A cysteine in a short loop, with a second cysteine nearby, marks this binding site on IscA, an Fe-S cluster assembly iron-binding protein from Halanaerobium. The binder is a nanobody, numbered sequentially along its chain rather than by an antibody scheme.

Target: MGLFDKIKSIFNGNGGSQSNLIDIYIEDDKCGNQMKLIFRKNYDIPKVYEDNREAAYEVKKVVVCDSCYNKIDLHLEFDKQYNIINQEVDQGKIIAKAEFENNQFLE

Starting nanobody: QVQLQESGGGLVQAGGSLRLSCKASGIIVRFTRMTWYRQAPGKERELVALIARKDYINTVDSVKGRFTISRDNVQNTVYLEMNNLKPEDTAVYYCNAPVQSRNADYWGQGTQVTVSS

Co-folded model of the target and the binder:
């Protein structure tokens, strides 16, 4: 149980609370390890200040795989509603939430 | 639901060999990072070897060249082949499967390996 799980439980509200978190799921190209990344809208996703850019927010992050220590370069751009409008991932790929949650199980 | 069952431990003379098995149910070993840990009496549990989804393998230096981790995706089983065993390899060996999507960390009950002089 890692720090990110503890942070997620602190920020996630129940009921009608609006989520301040964005979950991104990635897979490491080297070893295939799948990881959940949690970004806080107000702290982890800087605003884009250039006037002529389509993106309202962007994040650049190096993620170190906890299995093989491969470095995954992640660049995401978001619109004003925090929808992903552009993504670049080196040494890895973004995967769907359903793939992250179900890939280890036969149904 | 998810269960891990180790087998193959026992008493062996120094220089001998054992093959440990970890039979999994409720998860697919092919898609799971599977890890062997061991714990000697009075010591902390330590990682021995892991095998990741794309067959990436990491083995700790103290057993490198003597221990080999592998898996059989048809039998849904992970193995630890232990050769040239030494008394310091005496420990309970545990199979481990983290499942972050379920906020769960699954462990088997362990299998005792005892290496006599």
């Amino acid at each position: 149980m890692g720090l990110f799980d503890k942070i997620k439980s602190i920020f996630n509200g129940n009921g009608g609370s609006q989520s301040n978190l964005i979950d991104i799921y990635i897979e490491d190209d080297k070893c295939g390890n799948q990881m959940k990344l949690i970004f806080r809208k107000n702290y982890d996703i800087p605003k884009v200040y250039e006037d002529n850019r389509e993106a309202a927010y962007e994040v650049k992050k190096v993620v170190v795989c906890d299995s093989c220590y491969n470095k995954i370069d992640l660049h995401l751009e978001f619109d004003k509603q925090y929808n992903i409008i552009n993504q670049e991932v080196d040494q890895g790929k973004i995967i769907a939430k359903a793939e992250f949650e179900n890939n280890q199980f036969l149904e | 639901q998810v269960q891990l069952q180790e087998s193959g431990g026992g008493l062996v003379q120094a220089g001998g060999s054992l093959r440990l098995s970890c039979k999994a149910s409720g998860i697919i070993v092919r898609f799971t990072r599977m890890t062997w840990y061991r714990q000697a009496p009075g010591k902390e549990r330590e990682l021995v070897a892991l095998i990741a989804r794309k067959d990436y393998i990491n083995t700790v230096d103290s057993v490198k060249g003597r221990f080999t981790i592998s898996r059989d995706n048809v039998q849904n089983t992970v193995y630890l082949e232990m050769n040239n065993l030494k008394p310091e390899d005496t420990a309970v060996y545990y199979c481990n499967a983290p499942v972050q999507s379920r906020n769960a960390d699954y462990w088997g009950q362990g299998t005792q390996v005892t290496v006599s002089s």

All structures and changes in binding described here are computed, and none has been confirmed by measurement. The binder's CDR2 lies against the target's Cys31 loop, while CDR1 and CDR3 meet the stretch from Phe100 to Leu106. Each step edits the reference, meaning the best design so far, and is compared with it.

## Step 1: Positions 53 and 100

Do R53F and Q100M improve complementarity with the target? No, predicted binding worsens sharply. In CDR2, Arg53 forms a salt bridge with the target's Glu27 and hydrogen-bonds to the backbone of Cys31 and Gly32. In CDR3, Gln100 rests against target Phe100. Phenylalanine cannot supply the salt bridge, a plausible cost, though the variant cannot be placed reliably.

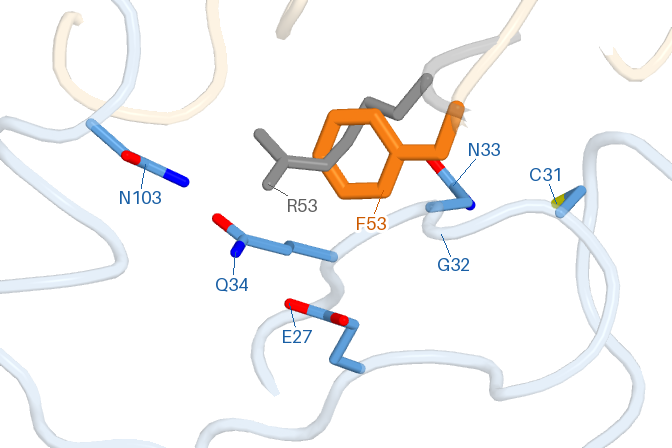
R53F overlaid on the reference pose near target Glu27 and Gly32, with the old side chain gray, the new orange and target residues blue. Here and below, any dashes link polar atoms that lie close in one sampled model; the text follows the consensus of the predictions, so the two can differ.

## Step 2: Positions 50, 52 and 53

How do L50K, A52W and R53Y change affinity? They are predicted to lower it greatly. Within CDR2, Leu50 only grazes target Ser67, and Ala52 sits against target Cys31. Tryptophan may crowd that spot, and tyrosine lacks Arg53's charge, but the new contacts are uncertain.

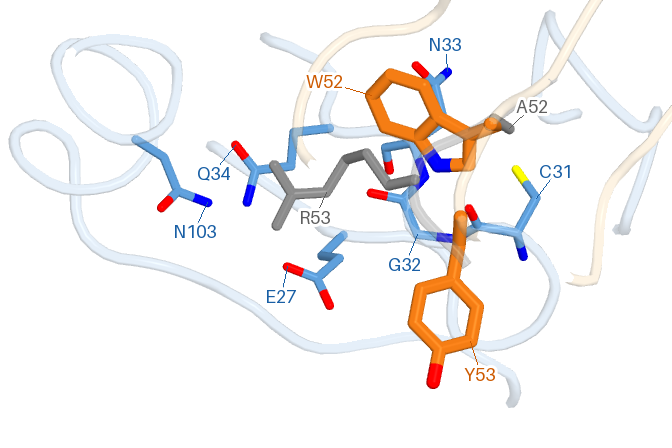
R53Y and A52W overlaid on the reference pose near target Glu27, Cys31 and Asn33.

## Step 3: Positions 33 and 99

Is the R33P, V99D variant expected to bind less well than the reference? Yes, weaker binding is predicted. Arg33 in CDR1 pairs with target Asp66 and hydrogen-bonds to Ser67, which proline's side chain cannot do. Aspartate also seems a poor substitute for Val99 against the ring of target Phe105. No dependable pose emerges to test either idea.

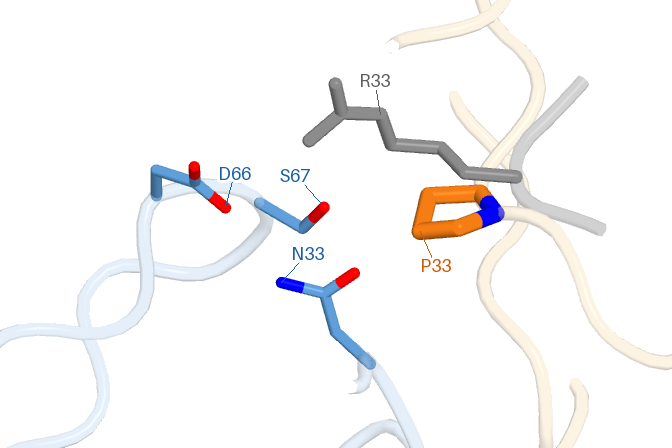
R33P beside target Asp66 and Ser67.

## Step 4: Positions 33 and 101

Do R33G and S101I improve the fit? No, computed binding worsens. Glycine removes the side chain that reaches target Asp66, while isoleucine adds bulk where Ser101 meets target Phe100 and Glu101. Either could matter, and the pose is unresolved.

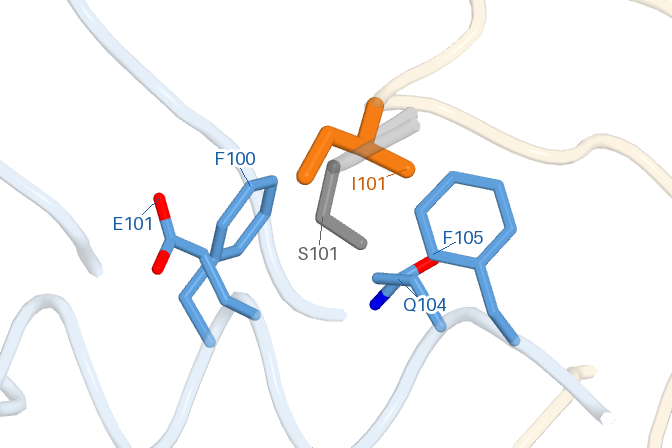
S101I near target Phe100 and Glu101.

## Step 5: Positions 33, 100 and 101

What do R33P, Q100N and S101A do to affinity? They are predicted to lower it. The charge facing target Asp66 goes again, and both CDR3 side chains beside target Phe100 shrink. The resulting structure is too uncertain to apportion the loss.

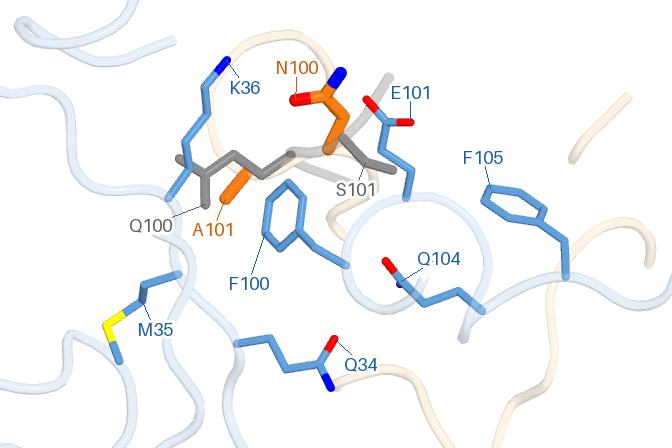
S101A and Q100N overlaid on the reference pose near target Phe100 and Glu101.

## Step 6: Positions 53, 100 and 102

Should the R53H, Q100I, R102H variant bind less well? Yes, much weaker binding is predicted. Histidine is shorter than arginine and mostly neutral, so it probably cannot sustain the bridge to target Glu27. The side chains touching target Phe100 and Phe105 also change, and no convincing arrangement is found.

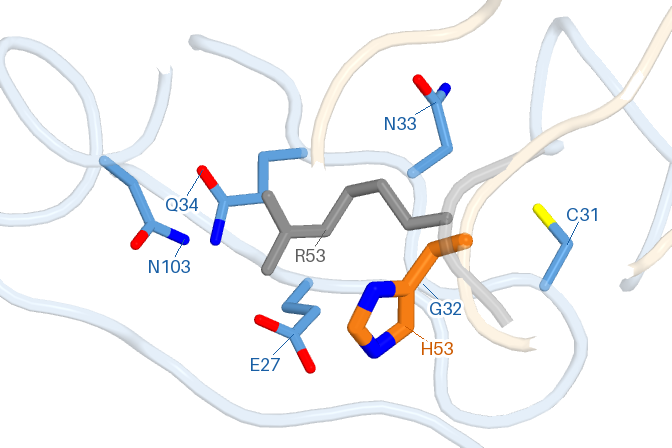
R53H overlaid on the reference pose near target Glu27 and Gln34.

## Step 7: Positions 31, 52 and 56

Do F31L, A52Q and Y56W improve complementarity? Yes, predicted binding improves, and all three enter the reference. Gln52 keeps alanine's contact with target Cys31 and adds hydrogen bonds to Asn33 and Ser67, which suit its amide. Trp56 covers target Lys30, Cys31 and Cys68 as tyrosine did, and Leu31 touches target Gln104 as well as Asn103.

Elsewhere, binder Gly26 gains a backbone bond to target Leu106, while Arg33 loses its bonds to Asp66 and Ser67. No edit can be credited alone.

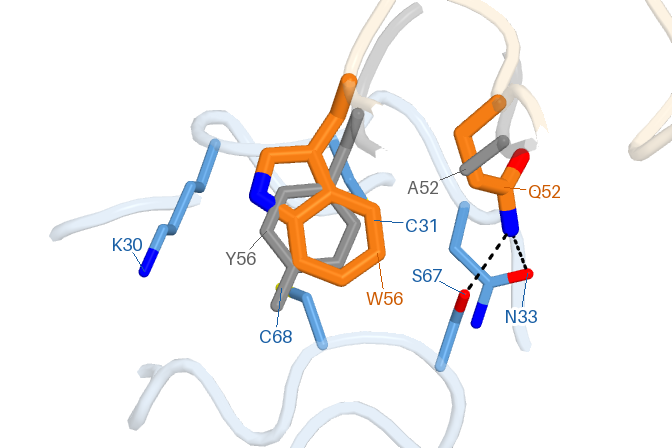
Y56W and A52Q near target Cys31, Asn33, Ser67 and Cys68.

## Step 8: Positions 26, 54 and 102

How do G26D, K54R and R102K affect affinity? A large drop is predicted. Aspartate may restrict the backbone that Gly26 offers to target Leu106. Lys54 bonds to the target backbone at Asp29 and Cys31, and Arg102 bonds to target Glu101 and Asn102. Both swaps preserve charge but alter shape; without a trustworthy pose, the cause stays open.

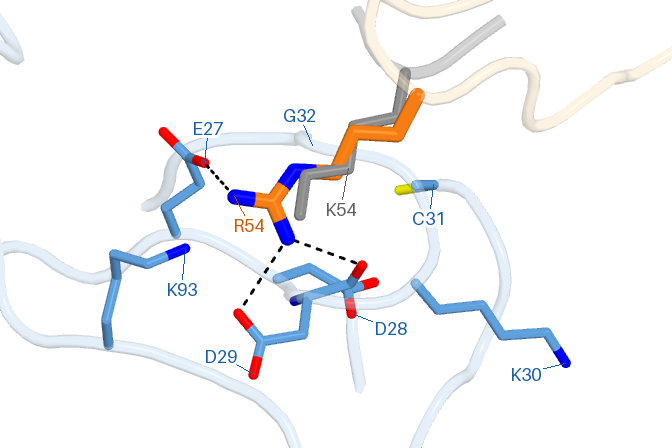
K54R near target Asp29, Cys31 and Gly32.

## Step 9: Positions 33, 56 and 100

Are R33D, W56Y and Q100N predicted to weaken binding? Yes, a severe loss is expected. Arg33 now only brushes target Asp66, but an aspartate there could repel it. The side chains against the target's cysteines and Phe100 also get smaller. Where the variant sits is unclear.

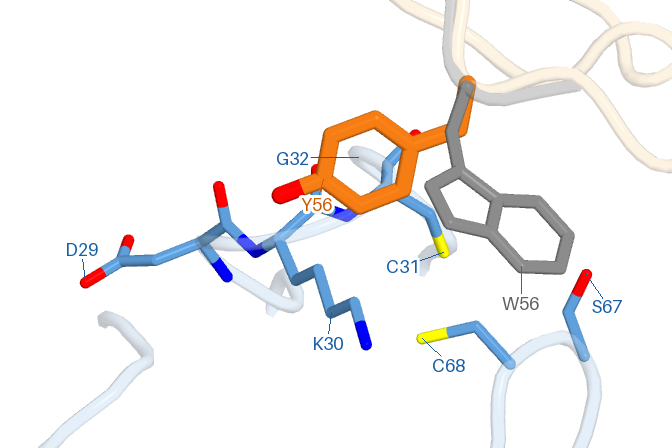
W56Y overlaid on the reference pose near target Lys30, Cys31 and Cys68.

## Step 10: Positions 33 and 57

Do R33K and I57T improve the interface? Yes, modelled binding improves, and both are carried forward. Lys33 keeps a positive charge but only skims target Ser67, and neither residue at 57 touches the target consistently. The contacts do not explain this gain.

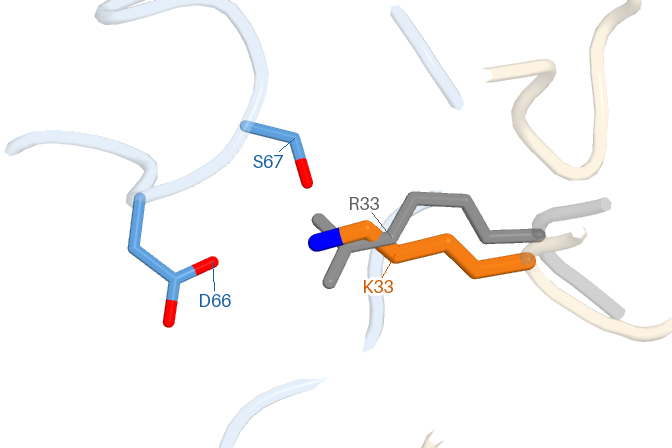
R33K beside target Asp66 and Ser67.

## Step 11: Positions 98 and 106

How do P98H and Y106I change affinity? They are predicted to raise it greatly, and both join the reference. Unlike proline, His98 hydrogen-bonds through its backbone to target Gln104. Ile106 gives up tyrosine's faint contact with target Phe105.

Binder Gln100 now bonds to target Gln34, Phe100 and Gln104, although Gly26 loses its bond to Leu106. Removing proline may let CDR3 settle more favorably, but the edits are not tested separately.

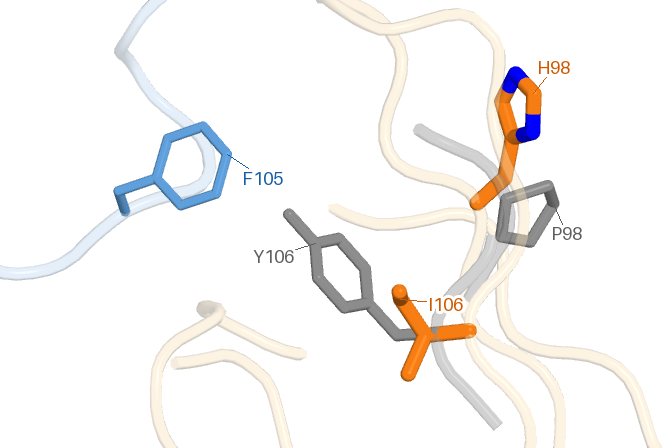
P98H and Y106I with target Phe105.

## Step 12: Positions 28, 54 and 101

Are I28V, K54H and S101R expected to weaken binding? No, comparable binding is predicted, and the reference stays. Val28 keeps the backbone bond to target Gln104 but trades Phe105 and Leu106 for Glu107. His54 retains lysine's hold on the loop and adds bonds to target Glu27 and Gly32, while Arg101 reaches target Phe105. Gains and losses may cancel.

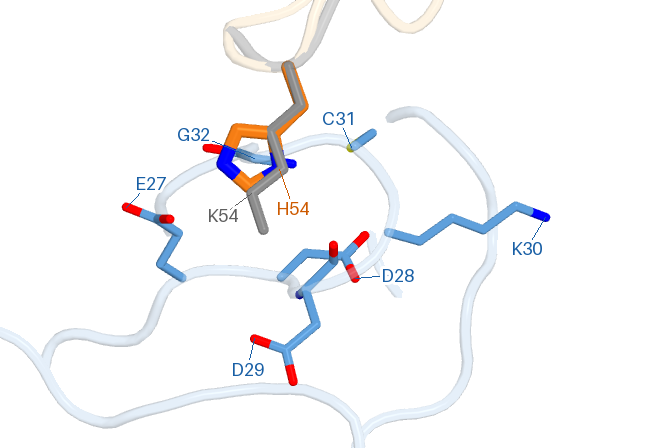
K54H near target Glu27, Asp29, Cys31 and Gly32.

## Step 13: Positions 53 and 99

Do R53Y and V99T improve complementarity? No, computed binding worsens markedly. Tyrosine cannot pair charges with target Glu27, and threonine puts a hydroxyl where Val99 meets target Phe105. Both are plausible costs, though the pose is unreliable.

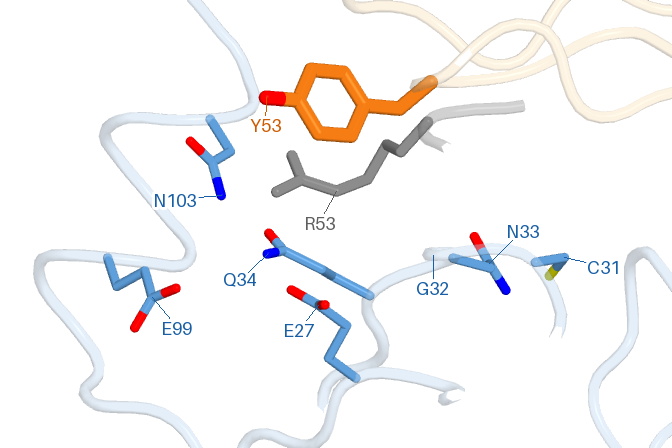
R53Y near target Glu27, Gly32 and Gln34.

## Step 14: Positions 52, 98 and 100

What do Q52M, H98R and Q100R do to affinity? A decrease is predicted. Both arginines preserve the earlier hydrogen bonds to the target. Met52 still lies against target Cys31, Asn33 and Ser67 but loses glutamine's hydrogen bonds. That seems the likeliest cost, even though binder Lys33 picks up a bond to Ser67.

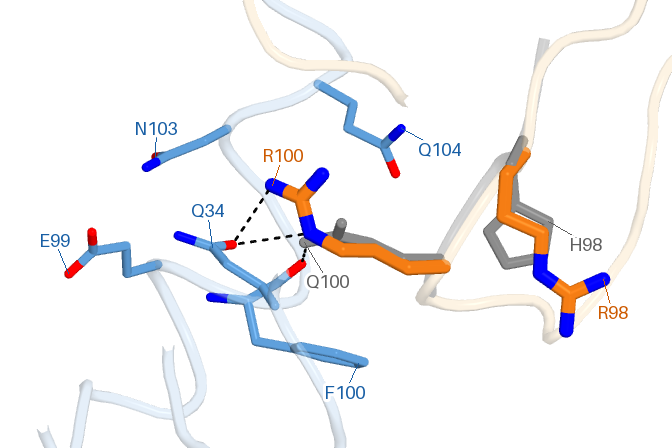
Q100R and H98R near target Gln34, Phe100 and Gln104.

## Step 15: Positions 53 and 56

Is the R53N, W56Y variant expected to bind less well? Yes, far weaker binding is predicted. Asn53 bonds to the target backbone at Cys31 and Gly32 but reaches neither Glu27 nor Gln34. Tyr56 stays on the target's cysteines, exchanging Ser67 for Lys30. Backbone bonds apparently cannot make up for arginine's reach and charge, though tyrosine may share the blame.

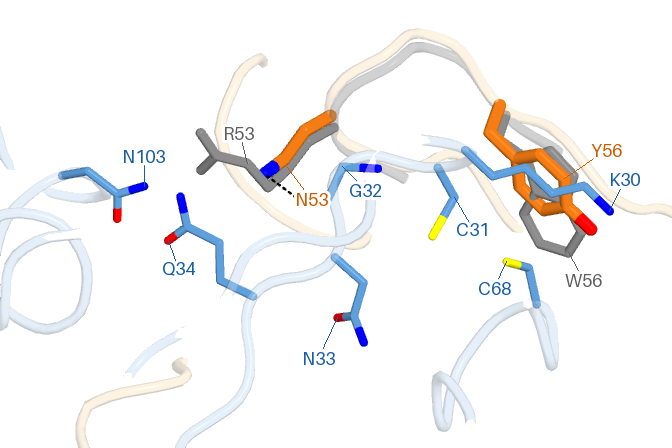
R53N and W56Y near target Cys31, Gly32, Gln34 and Cys68.

## Step 16: Positions 52 and 56

Do Q52V and W56Y improve the fit? No, predicted binding worsens. Val52 touches only target Cys31, forfeiting the bonds to Asn33 and Ser67, and Tyr56 also loses Ser67. Binder Lys33 gains a bond to that serine, but Arg53 loses its salt bridge. A short, nonpolar residue at 52 seems ill suited to these polar neighbors.

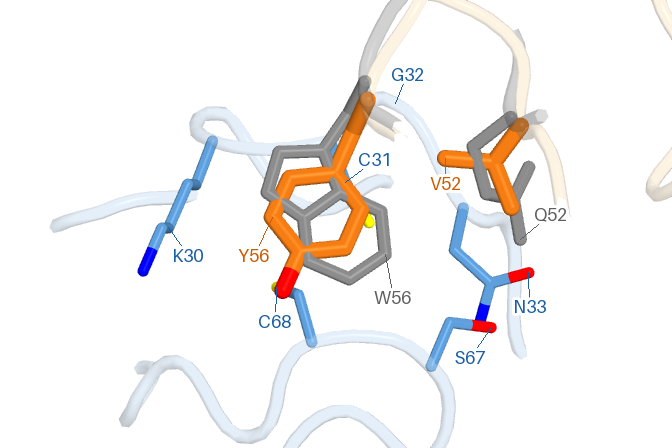
W56Y and Q52V near target Cys31, Asn33, Ser67 and Cys68.

## Step 17: Positions 53 and 101

How do R53M and S101D change affinity? They are predicted to lower it steeply. Met53 hardly meets target Cys31 and Gly32, and Asp101 brings a negative charge close to target Glu101. Binder Lys54 takes over the bridge to Glu27, apparently without offsetting these changes.

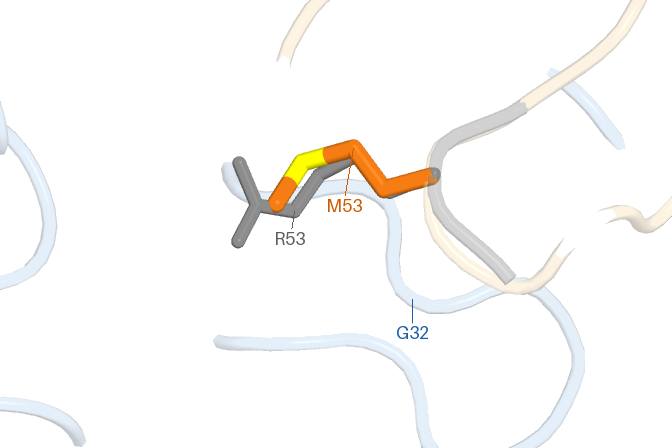
R53M near target Gly32, with the old binder overlaid on the new pose.

## Step 18: Positions 31, 32 and 53

Should the L31F, T32N, R53I variant bind less well? Yes, much weaker binding is predicted. Phenylalanine returns in place of the leucine beside target Asn103, and asparagine may disturb Thr32's hydrogen bond to target Gln104. Isoleucine cannot pair with target Glu27, though no firm pose shows which change matters most.

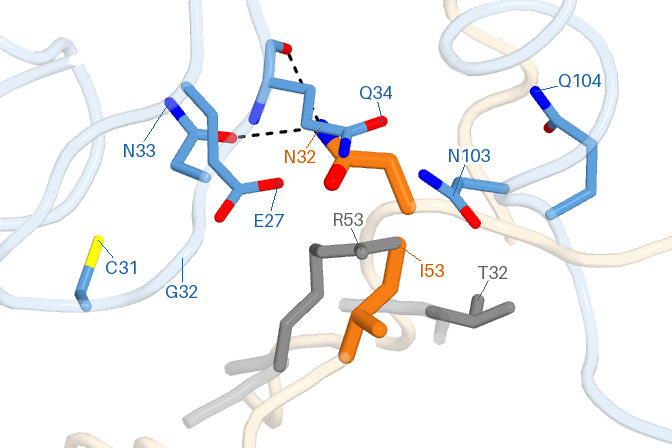
R53I and T32N near target Glu27, Gln34 and Gln104.

## What this target wants

The best design comes from step 11 and carries F31L, R33K, A52Q, Y56W, I57T, P98H and Y106I. Its interface is modelled with confidence, and it is predicted to bind far better than the starting nanobody.

Final nanobody: QVQLQESGGGLVQAGGSLRLSCKASGIIVRLTKMTWYRQAPGKERELVALIQRKDWTNTVDSVKGRFTISRDNVQNTVYLEMNNLKPEDTAVYYCNAHVQSRNADIWGQGTQVTVSS

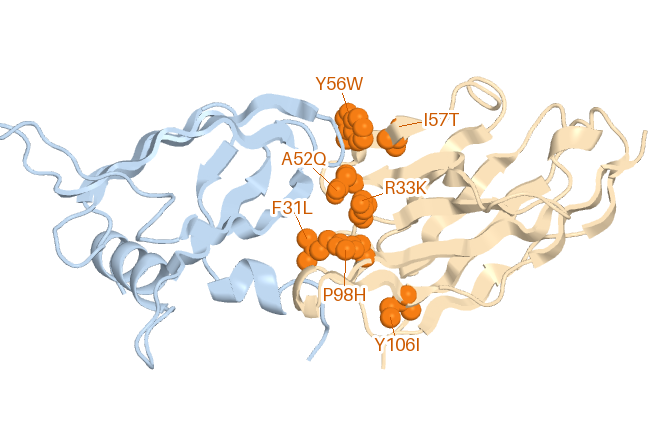
The final complex, with the target pale blue, the binder pale orange and side chains that differ from the start as orange spheres.

At the target's cysteine loop, the predictions favor arginine at binder position 53, long and charged enough to reach Glu27. Every variant replacing it fares far worse, although each carries other edits too. They also favor glutamine at 52 to bond with target Asn33 and Ser67, tryptophan at 56 over the cysteines, and lysine or perhaps histidine at 54.

Around target Gln104, they favor hydrogen bonds from Thr32 and the backbones of Ile28, His98 and Gln100. Nonpolar side chains at 28 and 99 meet target Phe105, while Gln100 links target Gln34 and Phe100. A positive charge at 33 accompanies the better designs despite making little contact.

The predictions argue against losing Arg53, placing nonpolar residues at 52, keeping proline at 98, or putting acidic side chains near the target's Asp66, Glu101 or Phe105. Because the edits always come in groups, each of these preferences remains an inference.